The starting design is a helical minibinder of 63 residues that lays its third helix across a sheet and a neighboring helix of the mycobacterial lipoprotein LprC. Nothing here has been tested at the bench: all structures and effects on binding are a model's predictions.

Target: MTTDILAKTVGADPLDIQSTFVGAICRWQAANPAGLIDITRFWFEQGSLANERKVAEGLKYQIESRSIAGVQSIVMRPNDPNGSCGVASDAAGVVGWWVNPQAPGIDACAQAIKLMELTLSTNS

Starting design: QSEVEELEEILEELRRIAREGDDPGRAAELAARFERIVRNASDGEADPLIVAVALEIFKYFRR

This is the structural model for those sequences.
Amino acid sequence: MTTDILAKTVGADPLDIQSTFVGAICRWQAANPAGLIDITRFWFEQGSLANERKVAEGLKYQIESRSIAGVQSIVMRPNDPNGSCGVASDAAGVVGWWVNPQAPGIDACAQAIKLMELTLSTNS
Amino acid sequence: QSEVEELEEILEELRRIAREGDDPGRAAELAARFERIVRNASDGEADPLIVAVALEIFKYFRR
Repeated sequence: MTTDILAKTVGADPLDIQSTFVGAICRWQAANPAGLIDITRFWFEQGSLANERKVAEGLKYQIESRSIAGVQSIVMRPNDPNGSCGVASDAAGVVGWWVNPQAPGIDACAQAIKLMELTLSTNS
Repeated sequence: QSEVEELEEILEELRRIAREGDDPGRAAELAARFERIVRNASDGEADPLIVAVALEIFKYFRR
């Protein structure tokens, strides 16, 4: 996932994106007219969608099963005031995206799903 | 104490700080402890908790 594609997906200027890495986790901070958005990608080659669901259930996220680009996936909502949303897909272990806006007004699930569609379409 | 239990404790404390008001010194200590766990992690069962803790840290240290 390039900075340009990510910025376009979340409505941000690519020059306003900062990135960092912590282990298997990549983080971007993007500026959108509605505020800052934290975007996180994870990929655990030895992970499983079943384990993601189990832990998400323990964290009391709302979970929806979904097919994304033909891949078995879940959508996770922590029901925070800003509408954070994550997706995880059963691909080469488990791959996932979180979109965590700092203010309400962003359709974070739509953005996370779009990021996953792009990931699954371009990394096959 | 297992990696899962340790990460659950860190997550709970980060969430408490978020509810009750800023404590940047404690948040930094928890972040440092988290980074050590990630560096030494050997148990794939902890992977989703690593993500959850990372998300809480990212909310706190925005830049």

At one end of the binder's third helix, D47 and V51 rest on target F44, while P48 and L49 meet the target's helix at V55. Farther along, binder L55 and F58 lie on the sheet, and the tail, F61 to R63, hydrogen-bonds to target R27, Q29 and Q102. Each step mutates the binder and is compared with the parent, the best design up to that point.

Binder L55, in the third helix, packs on target T40 and W98. Is the L55N variant predicted to lose or gain affinity relative to the parent? Neither, so the parent stays. The asparagine still touches W98 and hydrogen-bonds to T40, and binder R15 picks up a hydrogen bond to target Y61. These polar contacts may offset the loss of leucine's nonpolar surface.

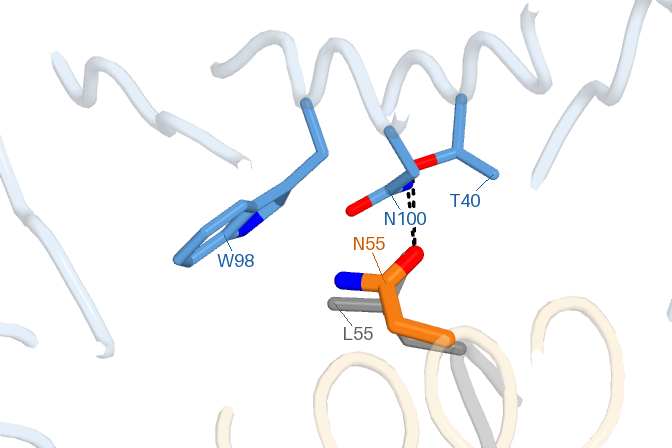
L55N near target T40, W98 and N100, with the old side chain in gray, the new one in orange and target residues in blue. Here and below, any dashes link polar atoms that lie close in one sampled model; the description keeps to bonds found in a majority of the models.

A turn farther on, binder F58 packs on target I25 and R27 and makes a backbone hydrogen bond to R27. Is F58Y predicted to bind less well than the parent? Yes, much weaker binding is predicted. The variant has no reliable docked position, so its contacts cannot be read. Perhaps there is no room for a hydroxyl at the tip of the ring.

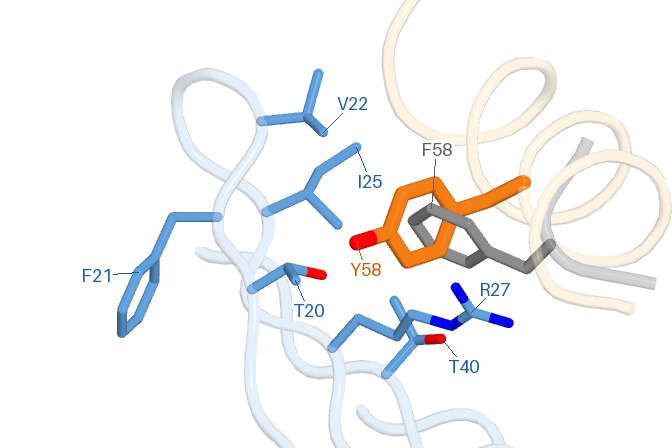
F58Y, overlaid on the earlier design's pose, with target T20, F21, V22, I25, R27 and T40.

Binder V38, in the second helix, only grazes target V22 and G23, while binder D47 packs on target F44. Do V38A and D47E together leave predicted binding better or worse? Neither; it looks about equal, and the pair is set aside. The alanine remains at the fringe and the glutamate still rests on F44, so exchanging one acid for another seems to offer little.

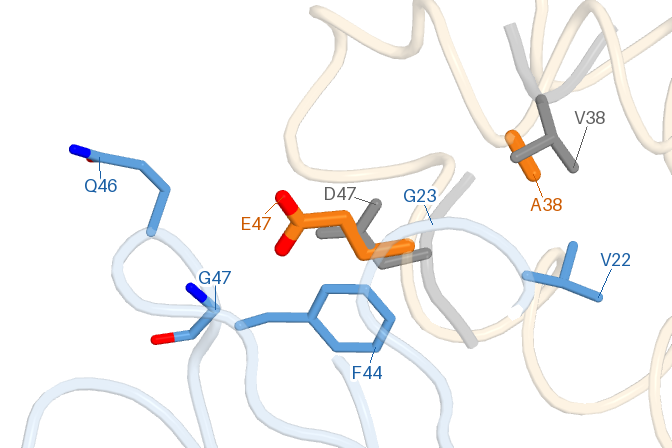
D47E and V38A with target V22, G23, F44, Q46 and G47.

The next step pairs V38A with D47Y, again replacing the valine near target V22 and the aspartate on target F44. Does this variant enhance binding in the model? Yes, and it becomes the parent. Y47 covers target F44, Q46 and G47, A38 makes no lasting contact, and binder R62 gains a salt bridge to target D38. Since V38A brought no gain alongside glutamate, the tyrosine is the likely cause: a broad ring should suit an aromatic neighbor better than a carboxylate does.

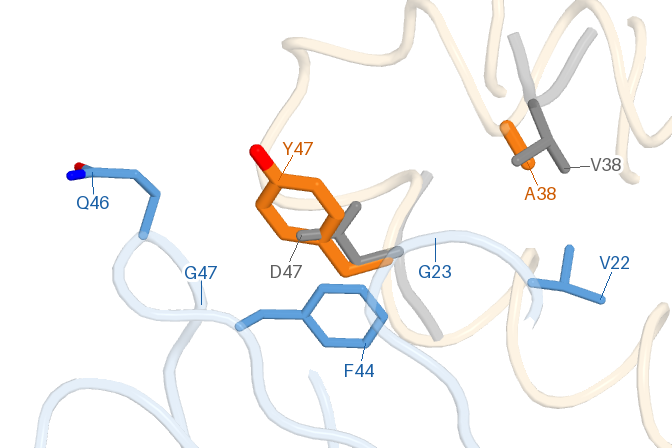
D47Y and V38A with target V22, G23, F44, Q46 and G47.

In this parent, binder F58 lies on target I25, R27 and T40, and binder R62 reaches target D38, N100 and Q102. With F58K and R62V, is affinity predicted to rise or fall? It falls sharply, and no convincing complex forms. Lysine brings a positive charge close to target R27, and valine cannot pair with D38. Either could be responsible.

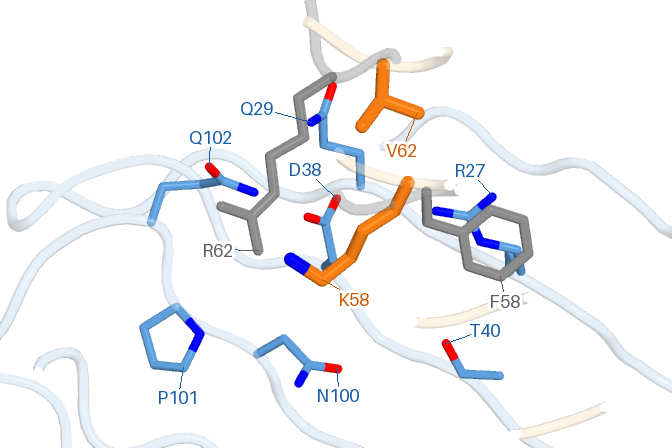
F58K and R62V with target R27, Q29, D38, T40, N100, P101 and Q102.

Binder L55 still sits on target T40 and W98. Is weaker binding predicted for L55N now that the parent carries A38 and Y47? Yes, it is predicted to be far weaker. The asparagine touches W98 and hydrogen-bonds to target T40 and N100, while binder R62 packs less on target D38. The contacts do not explain why a previously neutral mutation now costs so much, but a result evidently need not transfer between parents.

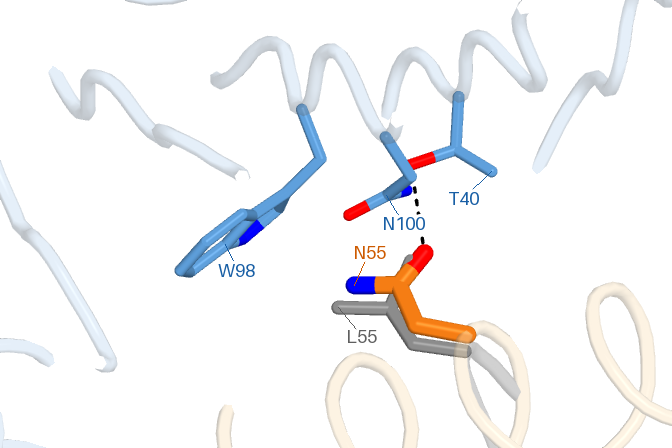
L55N with target T40, W98 and N100.

L55F replaces the same leucine over target T40 and W98, and R63N replaces the binder's terminal arginine, which brushes target Q29 and L36. Is the modelled binding better or worse? Much worse, with no dependable placement on the target. The ring may be too bulky for the leucine's site, though this step cannot separate the two mutations.

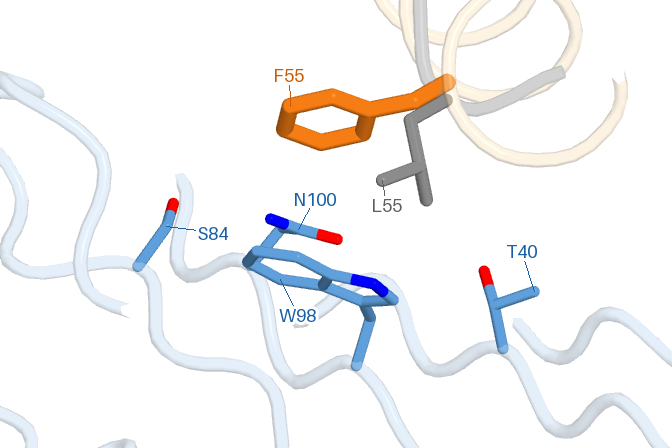
L55F with target T40, S84, W98 and N100.

Binder F34, in the second helix, has no consistent contact with the target. Is F34W predicted to enhance binding? Yes, and it is carried forward. The tryptophan reaches target V22, binder R39 also settles against V22, and binder F58 regains a backbone hydrogen bond to target R27 that the parent lacked. The larger ring probably bridges a gap to a nonpolar spot at the edge of the sheet.

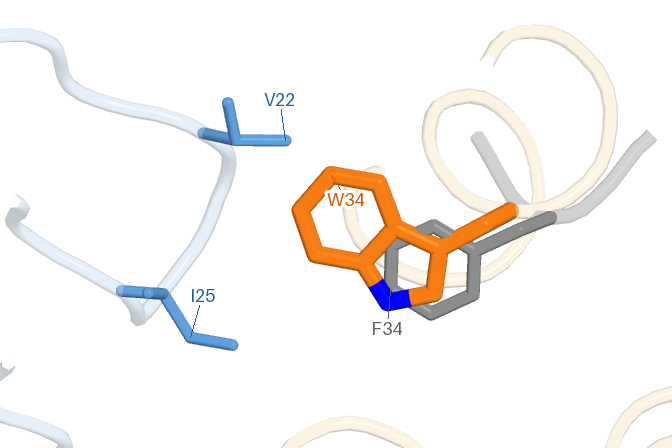
F34W with target V22 and I25.

With W34 in place, binder L55 keeps its contacts with target T40 and W98. Does L55N lose or gain computed affinity here? It is computed to lose affinity. The asparagine touches W98 and hydrogen-bonds to target N100, but neither it nor binder F58 packs on T40. An amide is costly to pull out of water, and its hydrogen bonds seem at best to break even with leucine's packing.

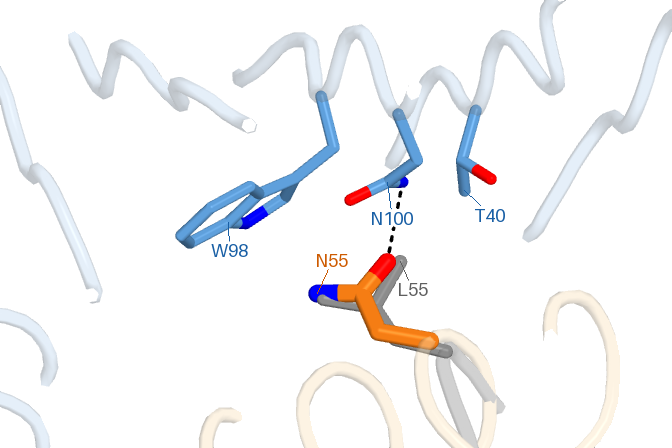
L55N with target T40, W98 and N100.

Now L55N, over target T40 and W98, comes with R62S, at the arginine that pairs with target D38 and packs on target Q102. Is the predicted binding weaker than the parent's? Yes, a loss is predicted. N55 hydrogen-bonds to target T40 and N100, and S62 to target R27, Q29 and D38, but the salt bridge is gone. L55N alone also loses ground on this parent, so the serine cannot be blamed; it simply fails to rescue the design.

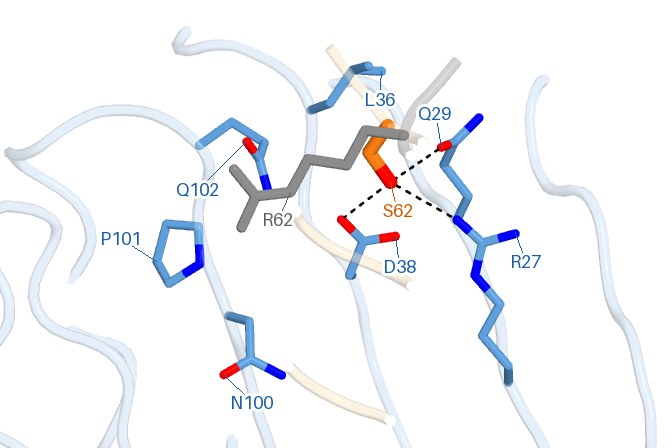
R62S with target R27, Q29, L36, D38, N100, P101 and Q102.

L55F alone changes only the binder leucine on target T40 and W98. Does it leave predicted binding better or worse? Far worse. The ring packs on target W98 and N100 instead of T40, and binder F58 loses its packing on target I25 and T40 and its hydrogen bond to target R27. The extra bulk probably props the helix away from the sheet, which suggests that shape matters here as well as nonpolar character.

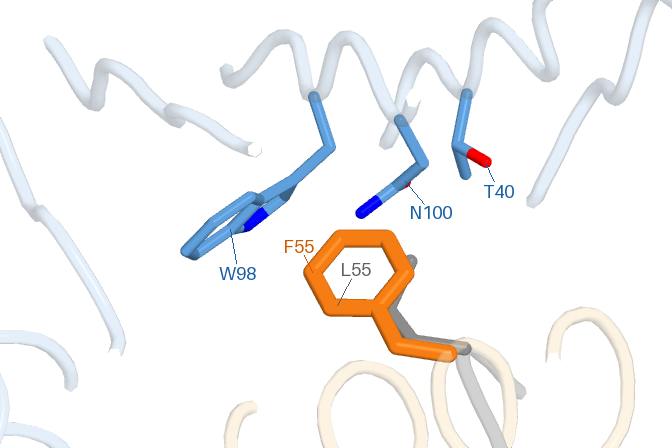
L55F with target T40, W98 and N100.

Binder F61, in the tail, makes only slight contact with target R27. Does F61S enhance the modelled binding? No, it is essentially unaltered, and the parent stays. The serine hydrogen-bonds to R27 and binder R63 forms a salt bridge with target D16, while binder L55 slips off target T40. Polar contacts this near the edge may be worth little more than contacts with water.

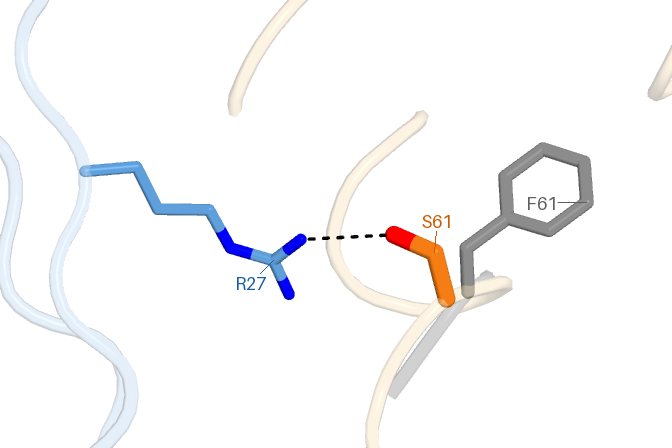
F61S with target R27.

Binder A38 skims target V22, G23 and A24. Is A38Q predicted to lose or gain affinity? Neither, so the alanine remains. The glutamine packs on V22 while binder R39 stops doing so, which looks like one contact traded for another.

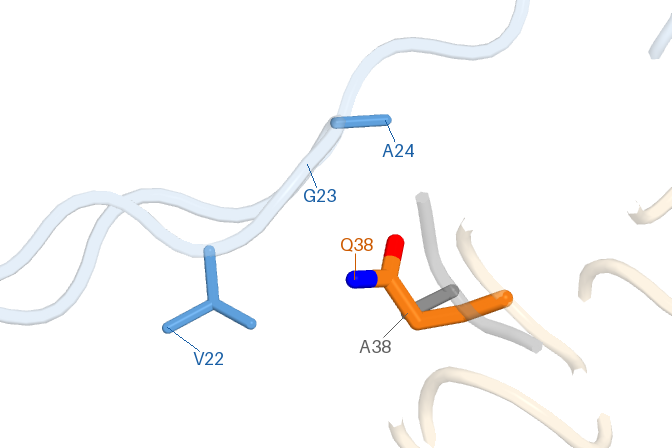
A38Q with target V22, G23 and A24.

Binder A54, in the third helix, lightly touches target I25. Is the A54Y variant predicted to bind less well than the parent? Yes, a large loss is expected. The tyrosine packs on target I25, R27 and T40 and hydrogen-bonds to R27 and T40, but binder F58 gives up its own contacts with those residues and shifts toward target D38. The new ring appears to compete for space that F58 already fills.

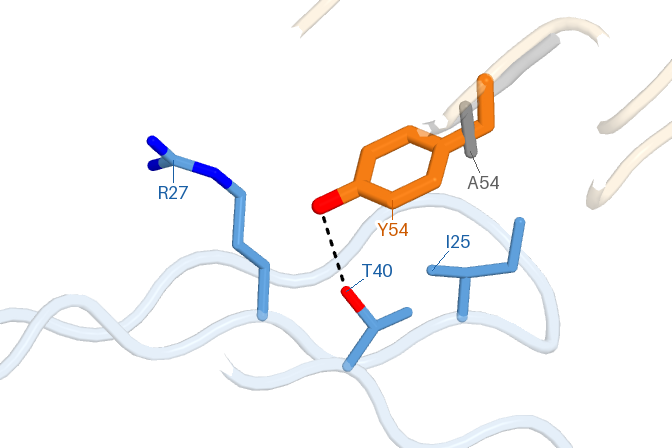
A54Y with target I25, R27 and T40.

Binder E45, near the start of the third helix, is just within reach of target N51, as binder F61 is of target R27. With E45L and F61L together, is the computed affinity higher or lower than the parent's? Neither; it looks about equal, and they are not kept. L45 packs on N51 while binder P48 loses that contact, and L61 stays marginal. The packing seems to be redistributed without being improved.

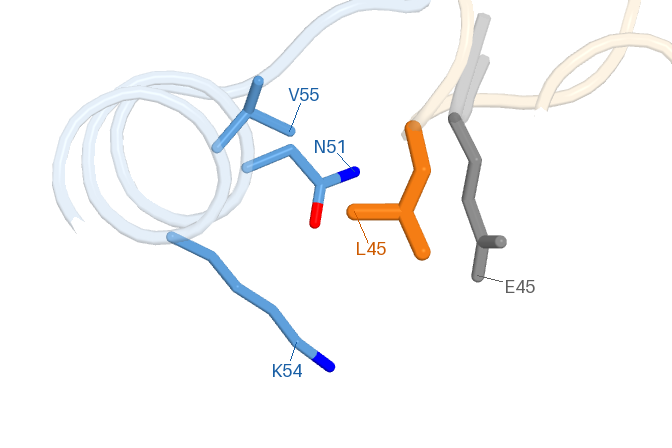
E45L with target N51, K54 and V55.

Binder G44, at the head of the third helix, has only a glancing contact with target N51. Does G44P enhance predicted binding? Yes, giving a new parent. The proline packs on target Q46 and its backbone hydrogen-bonds to N51, although binder F58 loses contact with target T40. Proline fits well at the start of a helix, and it may hold a flexible stretch in the shape needed for binding.

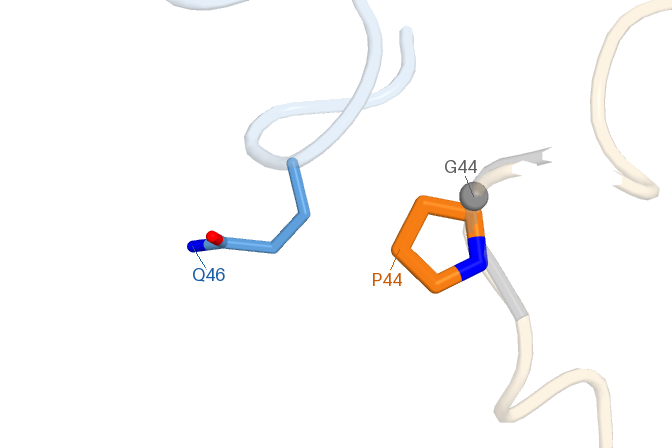
G44P with target Q46.

Binder L11, in the first helix, only just reaches target L59. Does L11I lose or gain affinity in the model? It is predicted to lose affinity. The isoleucine makes equally slight contact, so the interface offers no explanation. Its branching close to the backbone might suit the binder's helix or core less well.

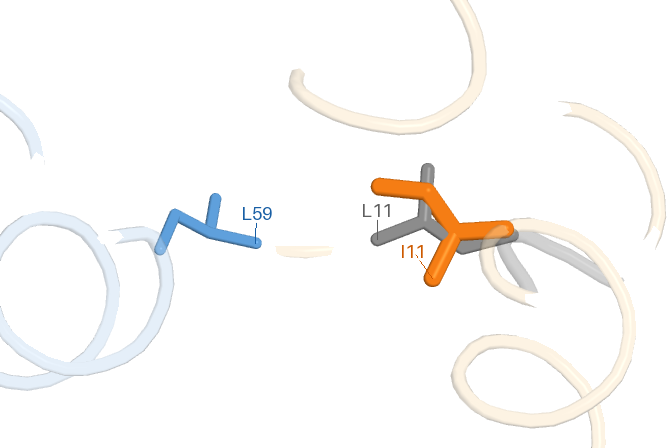
L11I with target L59.

L55I alters the binder leucine on target T40 and W98, and R62Y the arginine that meets target D38 and Q102. Is this variant predicted to bind less well than the parent? Yes, the expected loss is large. I55 keeps only W98. Y62 packs on target R27 and makes backbone hydrogen bonds to target Q29 and Q102, but has no salt bridge. Binder I50 and F58 both leave target I25, hinting at a poorly seated helix, though either mutation could be the cause.

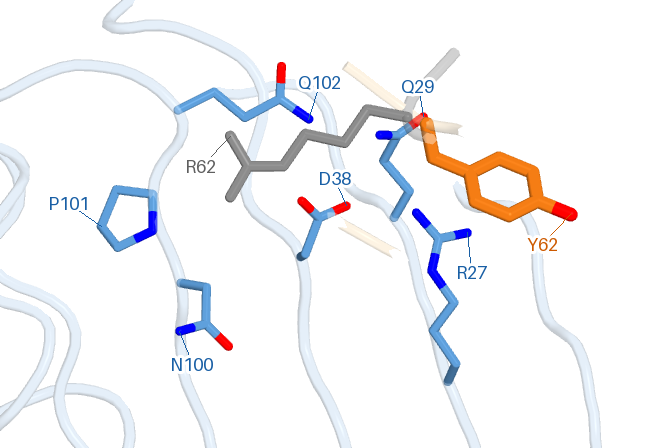
R62Y with target R27, Q29, D38, N100, P101 and Q102.

L11F changes the binder leucine bordering target L59, and F58H the ring that packs on target I25 and R27. Is predicted binding better or worse than the parent's? Better, and both are kept. F11 packs on L59. H58 retains the backbone hydrogen bond to R27, packs on R27 and target T40, and hydrogen-bonds to T40, while binder W34 extends onto I25. A compact polar ring may suit this spot, and the larger residue at 11 may close a gap, but neither is tested alone.

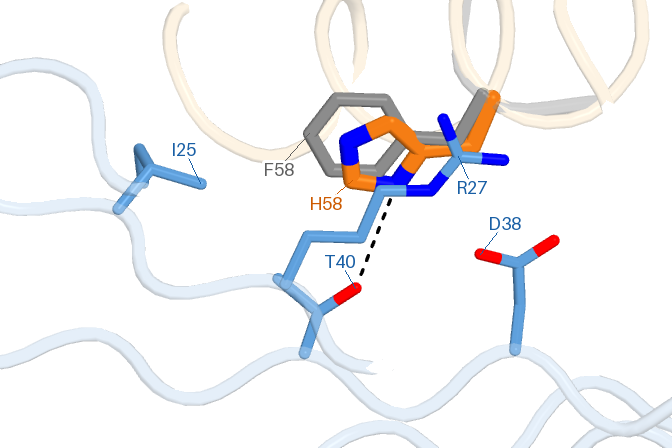
F58H with target I25, R27, D38 and T40.

That variant is the best overall, carrying L11F, F34W, V38A, G44P, D47Y and F58H. It is predicted to bind far better than the starting design, and its interface is modelled with confidence.

Final design: QSEVEELEEIFEELRRIAREGDDPGRAAELAARWERIARNASDPEAYPLIVAVALEIHKYFRR

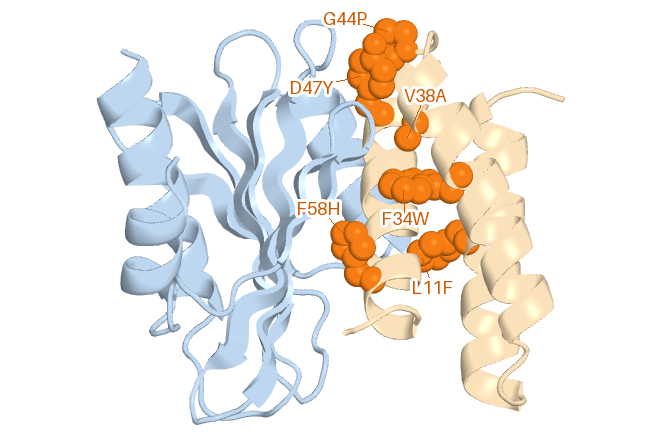
The whole final complex, with the target in pale blue, the binder in pale orange and side chains that differ from the start as orange spheres.

For LprC, the predictions favor a helix seated closely on the sheet. Binder Y47, I50 and V51 supply aromatic and nonpolar cover for target F44, and P48 and L49 meet the target's helix. Proline is favored over glycine at the start of this binder helix, at 44. Position 55 prefers leucine against target T40 and W98, position 54 favors alanine over a bulky tyrosine, and position 58 takes a compact ring, phenylalanine or histidine, beside target R27.

Around that core, the predictions favor tryptophan at binder 34 to reach target V22 and I25. Phenylalanine at 11 reaches target L59, though its benefit is seen only together with H58. The tail's arginines provide polar contacts, R62 with target Q102 and R63 with target D16 and Q29, but their individual worth is untested. Binder positions 38, 45 and 61 appear tolerant of the changes tried.

The predictions argue against tyrosine at binder 54 or 58, phenylalanine or asparagine at 55, and isoleucine at 11. Above all, they discourage crowding the middle of the interface or trading its close nonpolar fit for extra hydrogen bonds.